Target, 60S ribosomal protein L27: MVKFIKAGKVVVILQGRYAGKKAVVVRNHDEGTKDRPYGYAVVAGVERSPLKVTKSMGKKKVAKRSKVKPFVKIVNYNHMMPTRYALELEQIKGTISAETFKEPTQRVDSKKVIKKLFEERYQTGKNKWFFSKLRF

Starting binder, a nanobody (VHH): QWQLVESGGGLVQAGGSLRLSCTASGFTYPIIIMGWYRQTAGNEREWVALIDYGGNTFYADSVKGRFTISRDNAKNTVYLQMNSLKPEDTAVYYCTALVLLSRDRARMYWGQGTPVTVSS

Predicted complex (target, then binder):
């Protein structure tokens, strides 16, 4: 479990409000803490996926359809499934920590930063699987 | 009515093998992930091995290299080949299915469980 749960790893959430949603591990805590005595990760994920965009669309339409609704959550390792996919995280590593969840203002600010980063990645065509909904 | 029916559990000596199977039936919505969790007394269920519709497999570190999950999509059946079993693998093994209920919702469903005991 520990070897596959590292920063940058894309996971699928298996339980709770975000079951079936894709997320990236931002920071992992293999041994937990006193308050959380289990392996857990801080994840940033896609609650609502962006719409498809094409090269023929104008800038205004692309911007509207590229909106991403992110989420940030602390997730127990047992409630996530690691995938083979990864994201580069340099732009978001310093934004999110366990301390982020102590302050409502910091949590809102972190989600704004993540939203912007996800939208930029989507608009450049990066990480297409991450931004797509799960298929069967 | 949906069902997840497990079989193949039992008592085995350490170092031995078991093969679990689970057949899903009666789901009106697509199943996007199937697999196995396990539970020891007094603990939460923990995932063991999962397989998605495309055949991608995922394993807990504690079982990687010893357990192999596979899927027969035509039969809606998932298998868990458990080799080199250890006493620590003793648990009730639950078949699970993550089902896509709508464009934006999924839910995890659980079988009744099949006990596995690994004696030393």
């Amino acid at each position: 479990m520990v070897k596959f749960i590292k920063a940058g790893k894309v996971v699928v959430i298996l339980q709770g409000r975000y079951a079936g949603k894709k997320a990236v591990v931002v920071r992992n805590h293999d041994e937990g803490t006193k308050d959380r005595p289990y392996g857990y990760a801080v994840v940033a994920g896609v609650e609502r996926s962006p719409l498809k965009v094409t090269k023929s669309m104008g800038k205004k339409k692309v911007a509207k359809r590229s909106k991403v609704k992110p989420f940030v959550k602390i997730v127990n390792y047992n409630h996530m499934m690691p995938t083979r996919y990864a994201l580069e995280l340099e732009q978001i590593k310093g934004t999110i920590s366990a301390e982020t969840f102590k302050e409502p203002t910091q949590r809102v600010d972190s989600k704004k930063v993540i939203k912007k980063l996800f939208e930029e990645r989507y608009q450049t065509g990066k990480n297409k699987w991450f931004f797509s909904k799960l298929r069967f | 009515q949906w069902q997840l029916v497990e079989s193949g559990g039992g008592l085995v000596q350490a170092g031995g093998s078991l093969r679990l199977s689970c057949t899903a039936s009666g789901f009106t919505y697509p199943i996007i992930i199937m697999g196995w969790y396990r539970q020891t007394a007094g603990n939460e269920r923990e995932w063991v091995a999962l397989i998605d519709y495309g055949g991608n497999t995922f394993y807990a570190d504690s079982v990687k290299g010893r357990f192999t999950i596979s899927r027969d999509n035509a039969k809606n059946t998932v298998y868990l080949q458990m080799n080199s079993l250890k006493p620590e693998d003793t648990a009730v093994y639950y078949c699970t299915a993550l089902v896509l209920l709508s464009r934006d919702r999924a839910r995890m469903y659980w079988g009744q469980g099949t006990p596995v005991t690994v004696s030393s």

The site joined two largely hydrophobic regions of the target. One comprised V12, L14, M81 and P82, met by binder I33, W47, L50, F58 and M108. The other was the C-terminal tail, whose L134 and F136 faced binder P30, I32 and Y53. Basic target residues, including K21, R84 and K133, bordered both.

All structures and effects described here were computed by structure prediction, and none was measured. Residues are numbered sequentially along each chain, without an antibody numbering scheme. Each round modified the reference, meaning the best design up to that point.

## Round 1: L50E+N56H+L98D

Our model suggested that L50E+N56H+L98D hindered recognition of the target. Binder L50 had rested against target M81, N56 had hydrogen-bonded to target R84, and L98 had grazed target V12, L14 and G20. Placing two carboxylates beside nonpolar groups was probably costly, but the variant had no reliable pose in which to check this.

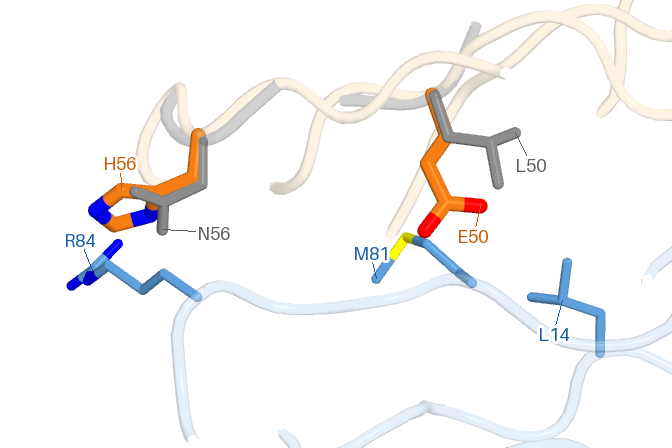
L50E and N56H overlaid on the reference pose, with old side chains gray, new ones orange, and target L14, M81 and R84 blue. Only one of the repeated predictions is pictured each time, with dashes for its possible hydrogen bonds; some don't hold up in repeat predictions, and the text doesn't count them.

## Round 2: I33V+Y53I+M108F

Carrying I33V+Y53I+M108F, the binder was predicted to bind worse than the reference. One contact residue changed in each CDR: I33 had touched target V12 and M81, Y53 target F136, and M108 target L14. The new contacts were uncertain. Since all three replacements were hydrophobic, the loss suggested that shape mattered as well as polarity.

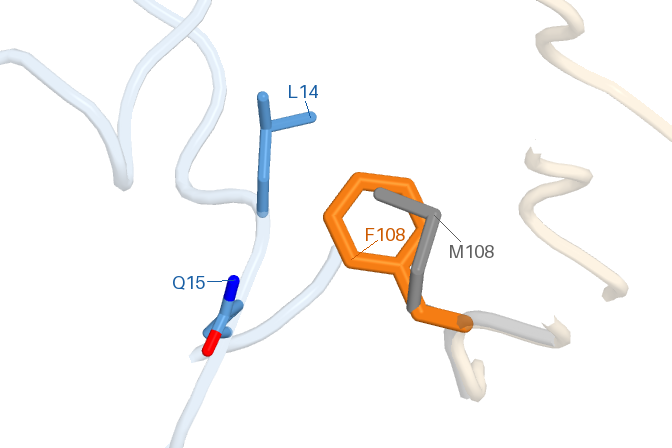
M108F overlaid on the reference pose beside target L14 and Q15.

## Round 3: I32V+L50E

With I32V+L50E, the binder formed a modelled interaction weaker than that of the reference. Valine shortened a CDR1 side chain that had met target L134 and F136, while glutamate replaced the nonpolar partner of target M81 with a charge. Either could have been responsible, and the variant could not be placed with confidence.

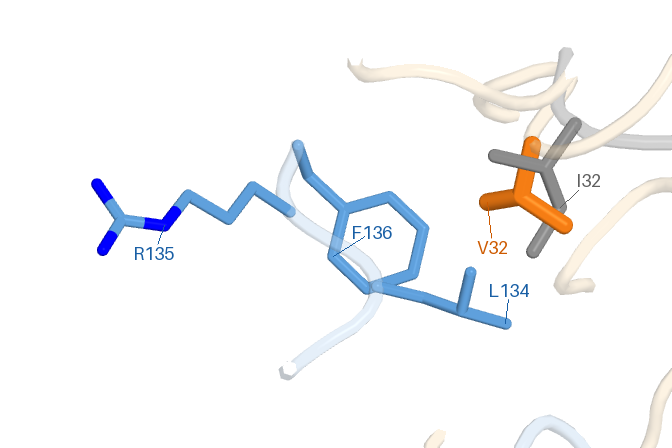
I32V with target L134, R135 and F136.

## Round 4: I32L+L50I+R103V

The prediction was that I32L+L50I+R103V impaired recognition. The two isomer swaps altered branching against the target's tail and M81. R103V removed a positive charge near target K133, with which R103 had also shared a backbone hydrogen bond. Any relief of repulsion was apparently outweighed. No dependable pose emerged, and the starting design remained the reference.

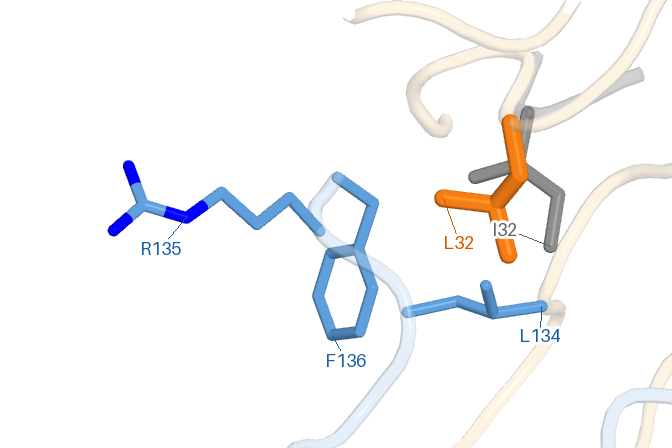
I32L with target L134, R135 and F136.

## Round 5: L100W+D104E

Carrying L100W+D104E, the binder was predicted to bind far better than the reference. In CDR3, L100 had only brushed target L134 and F136, whereas tryptophan lay against both and reached target G20. E104 retained the aspartate's backbone hydrogen bond to target K21 and salt bridge with target K133, and added a salt bridge with K21.

The broad indole plausibly filled space that leucine had left open, while glutamate's extra methylene let one carboxylate reach two lysines. Their separate contributions were unresolved, and both substitutions entered the reference.

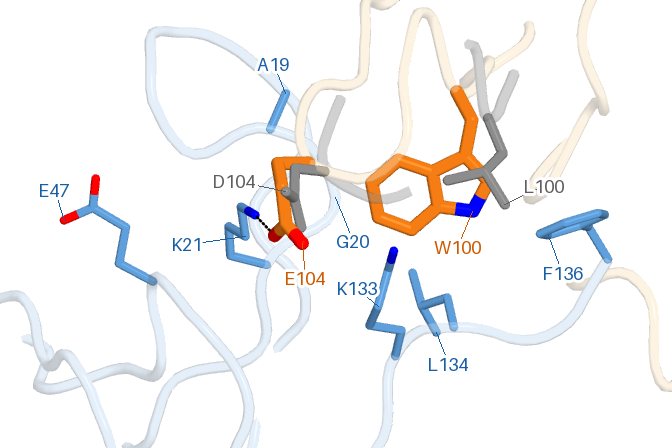
L100W and D104E with target G20, K21, K133, L134 and F136.

## Round 6: I31M+W100E+A106L

With I31M+W100E+A106L, the computed interaction was far weaker than that of the reference, and its geometry was uncertain. Glutamate replaced the ring that had spanned target G20, L134 and F136, and leucine enlarged a small residue touching target A19. Both seemed likelier causes than the change at binder I31, which had scarcely reached target F136.

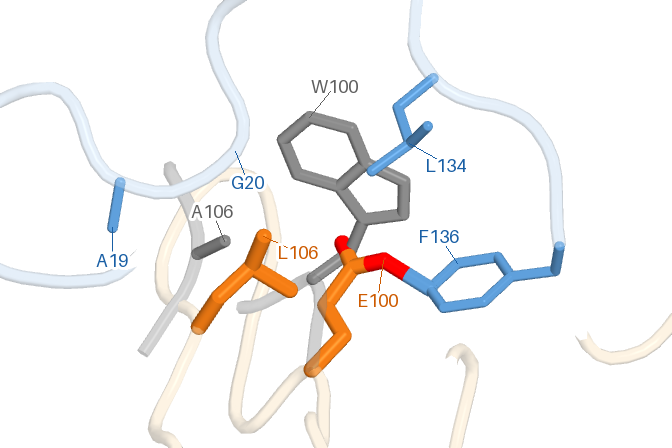
W100E and A106L with target A19, G20, L134 and F136.

## Round 7: A106F

Our model suggested that A106F alone severely hindered recognition. The methyl group of binder A106, in CDR3, had sat against target A19. Such a close approach between two alanines probably left no room for a phenyl ring, although the variant gave no trustworthy structure to confirm the crowding.

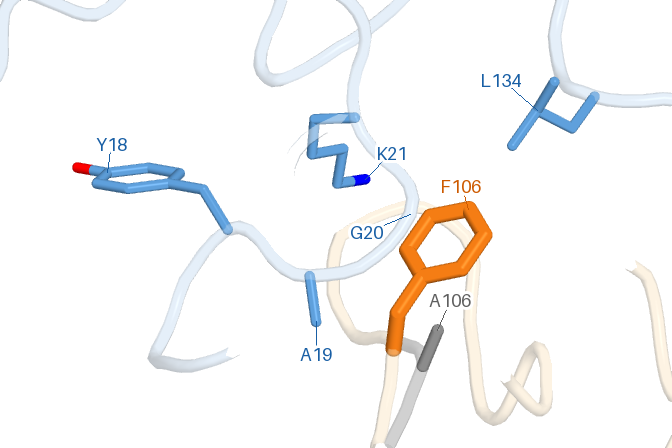
A106F overlaid on the reference pose near target Y18, A19, G20 and K21.

## Round 8: F58D+M108E

Carrying F58D+M108E, the binder was expected to bind far worse than the reference. Binder F58 had covered target M81, P82 and T83, and M108 had met target L14. The new residues could not be located reliably. Carboxylates are costly to strip of water, and these mostly nonpolar partners presumably offered little in return.

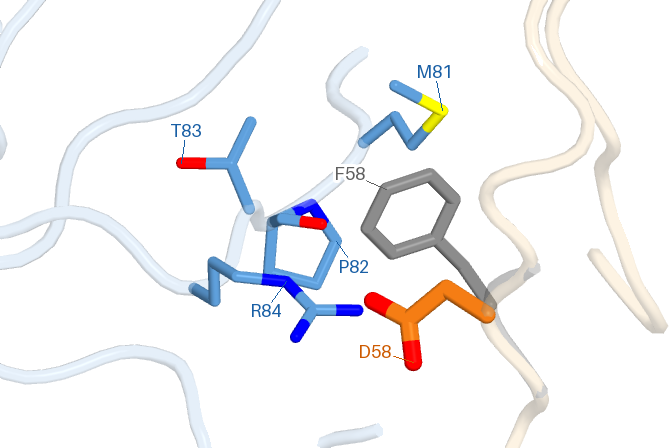
F58D overlaid on the reference pose beside target M81, P82, T83 and R84.

## Round 9: Y53L+L98W

With Y53L+L98W, the predicted interaction was much weaker than that of the reference. Binder Y53 had leaned on target F136, and L98 in CDR3 now lay against target L14 in the reference. Tryptophan may have overfilled that space, but without a credible pose its effect could not be separated from the loss of the ring at binder position 53.

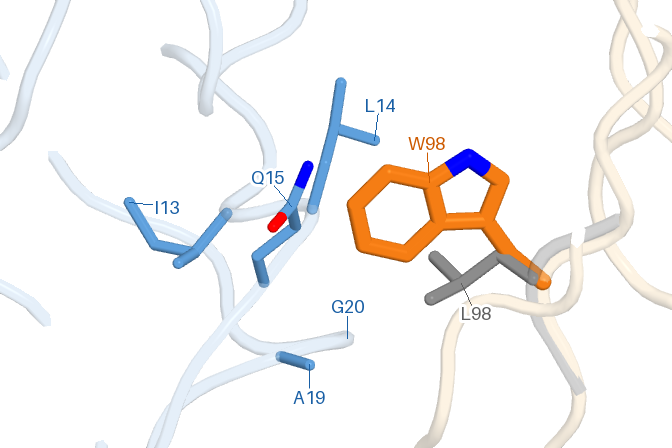
L98W overlaid on the reference pose near target I13, L14, Q15, A19 and G20.

## Round 10: I32V+Y53T

Modelling indicated that I32V+Y53T hindered recognition. Binder V32 preserved the isoleucine's contact with target L134. T53, however, lost the tyrosine's contact with target F136 and only skimmed target R135. The contacts therefore pointed to position 53, where threonine was probably too short to engage the tail.

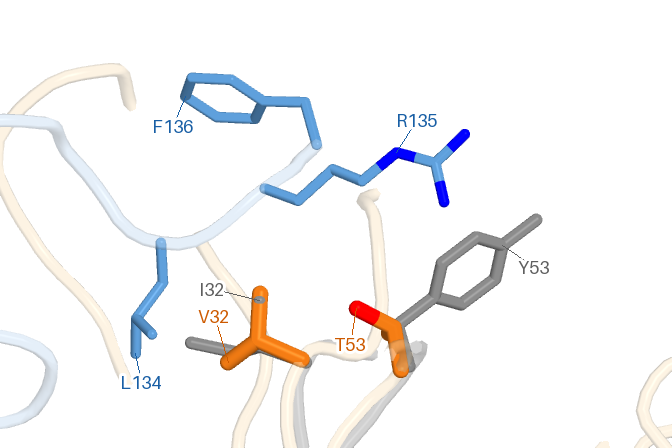
I32V and Y53T with target L134, R135 and F136.

## Round 11: L98N

Carrying L98N, the binder was predicted to bind far worse than the reference, with no well-defined pose. Asparagine is close to leucine in size, but offered a polar amide where a hydrocarbon had met target L14. This single substitution suggested that binder position 98 needed a nonpolar side chain.

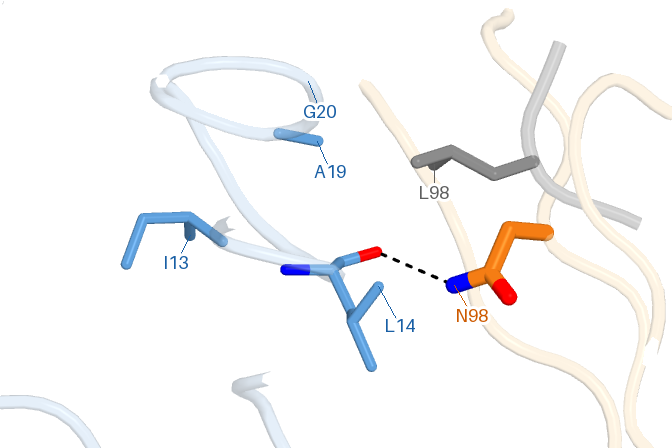
L98N with target I13, L14, A19 and G20.

## Round 12: P30I+L50M+F58Y

With P30I+L50M+F58Y, the modelled interaction was far weaker than that of the reference. Binder P30 had touched target F136, while L50 and F58 had shared target M81. The substitutions removed a backbone constraint in CDR1, introduced a more flexible side chain and added a hydroxyl. The new contacts were too uncertain to show which mattered.

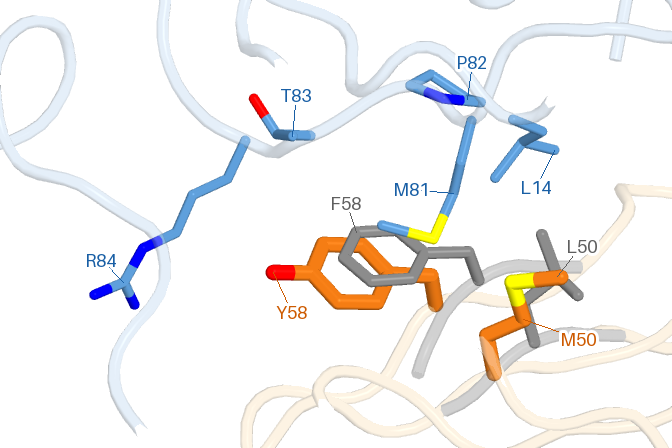
F58Y and L50M with target L14, M81, P82, T83 and R84.

## Round 13: F58V

Our model suggested that F58V greatly enhanced recognition. Valine at this CDR2 position gave up contact with target T83 but kept M81 and P82, and binder framework residue W47 gained a backbone hydrogen bond to target N78. The smaller side chain may have let the framework settle closer while preserving the nonpolar contact. F58V was carried forward.

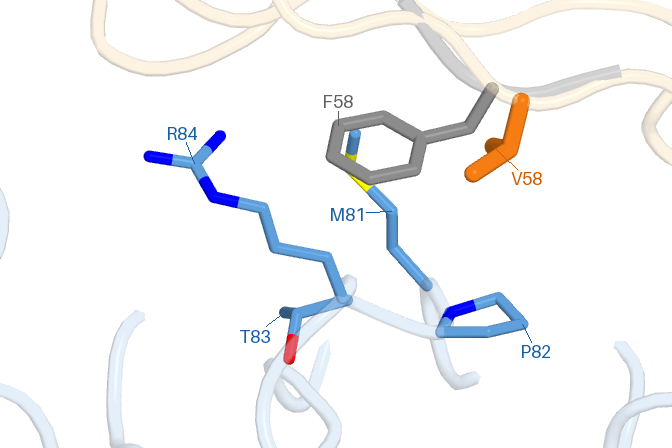
F58V with target M81, P82, T83 and R84.

## Round 14: I31Y+Y53L+A106T

Carrying I31Y+Y53L+A106T, the binder was predicted to bind worse than the reference. Y31 found no steady partner where isoleucine had grazed target F136. L53 still met F136, T106 replaced alanine's packing against target A19 with a hydrogen bond to its backbone, and binder I33 gained contact with target L14.

Elsewhere, binder W47 and R103 lost their backbone hydrogen bonds to target N78 and K133, and binder D61 lost contact with target M1. The local gains seemed to come at the expense of the overall fit.

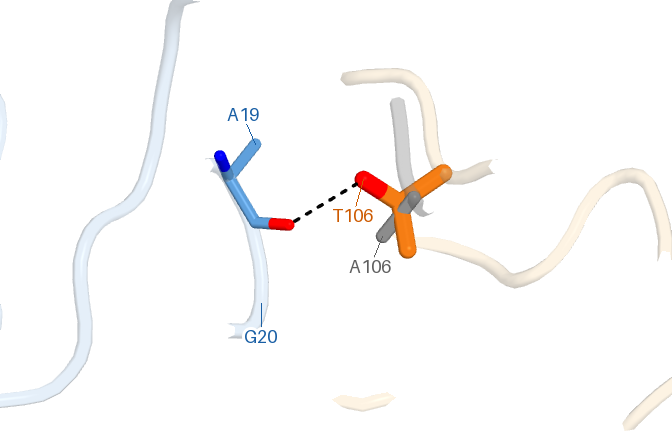
A106T with target A19 and G20.

## Round 15: I33N+W100F

With I33N+W100F, the computed interaction was much weaker than that of the reference. Asparagine made the binder's partner for target V12 and M81 polar, and phenylalanine shrank the ring that had covered target G20 and L134. Both plausibly reduced hydrophobic contact, although the resulting arrangement could not be established.

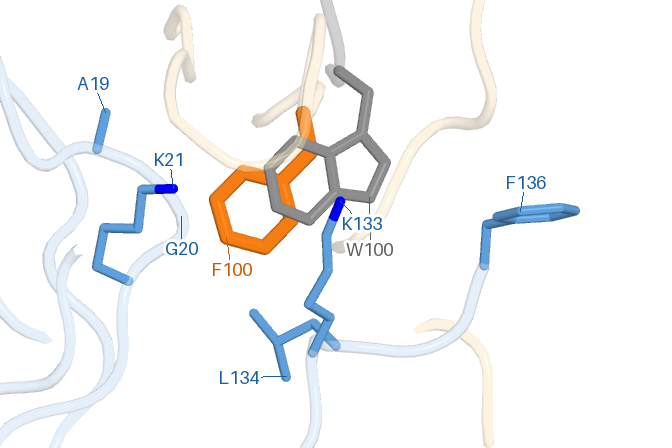
W100F overlaid on the reference pose near target G20, K133, L134 and F136.

## Round 16: Y53F+N56D+M108L

Our model suggested that Y53F+N56D+M108L enhanced recognition. D56 turned a hydrogen bond with target R84 into a salt bridge. The ring at binder position 53 moved from target F136 to R135, and position 108 from target L14 to Q15.

CDR1 also engaged the tail more fully: Y29 met target F136, P30 met target R135, and I31 formed a backbone hydrogen bond to R135. Charge pairing and a closer fit around the tail may both have contributed. All three substitutions were kept, without any being tested alone.

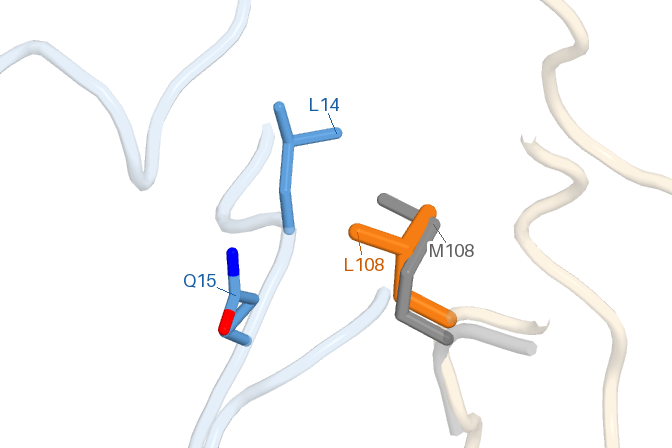
M108L with target L14 and Q15.

## The preferred design and its site

The best design carried Y53F+N56D+F58V+L100W+D104E+M108L and was predicted to bind far better than the start, with a confidently modelled interface.

Its sequence: QWQLVESGGGLVQAGGSLRLSCTASGFTYPIIIMGWYRQTAGNEREWVALIDFGGDTVYADSVKGRFTISRDNAKNTVYLQMNSLKPEDTAVYYCTALVWLSRERARLYWGQGTPVTVSS

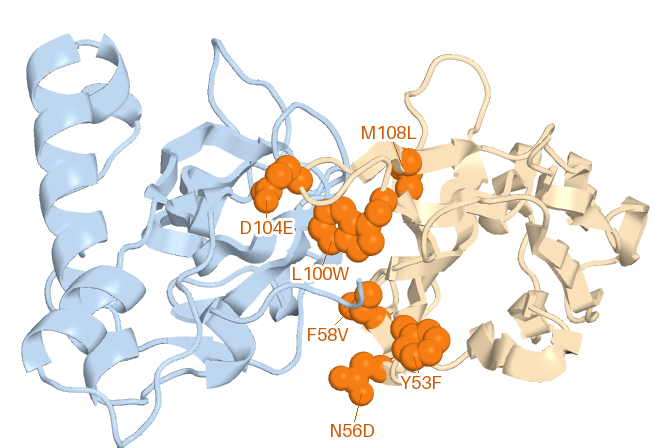
The final complex, with the target pale blue, the binder pale orange and side chains differing from the start as orange spheres.

The predictions favored aliphatic side chains over the target's V12, L14, M81 and P82, supplied by binder I33, L50, V58 and L98. Single substitutions gave the clearest evidence: valine surpassed phenylalanine at 58, leucine surpassed asparagine at 98, and alanine surpassed phenylalanine at 106, opposite target A19. Framework Y37 and W47 added hydrogen bonds to the target backbone at N78 and M80.

At the target's tail, the predictions favored a large aromatic residue at binder position 100, supported by Y29, P30, I32 and a ring at 53. Acidic side chains suited positions with a basic partner, as with binder D56 opposite target R84 and E104 opposite target K21.

The predictions disfavored bulk at binder position 106 and polarity at 98. Variants with charged or polar replacements at 33, 50, 58, 100 or 108 also fared poorly, though always alongside other substitutions. Overall, the favored binder matched each nonpolar patch in size and reserved its acidic groups for the basic border.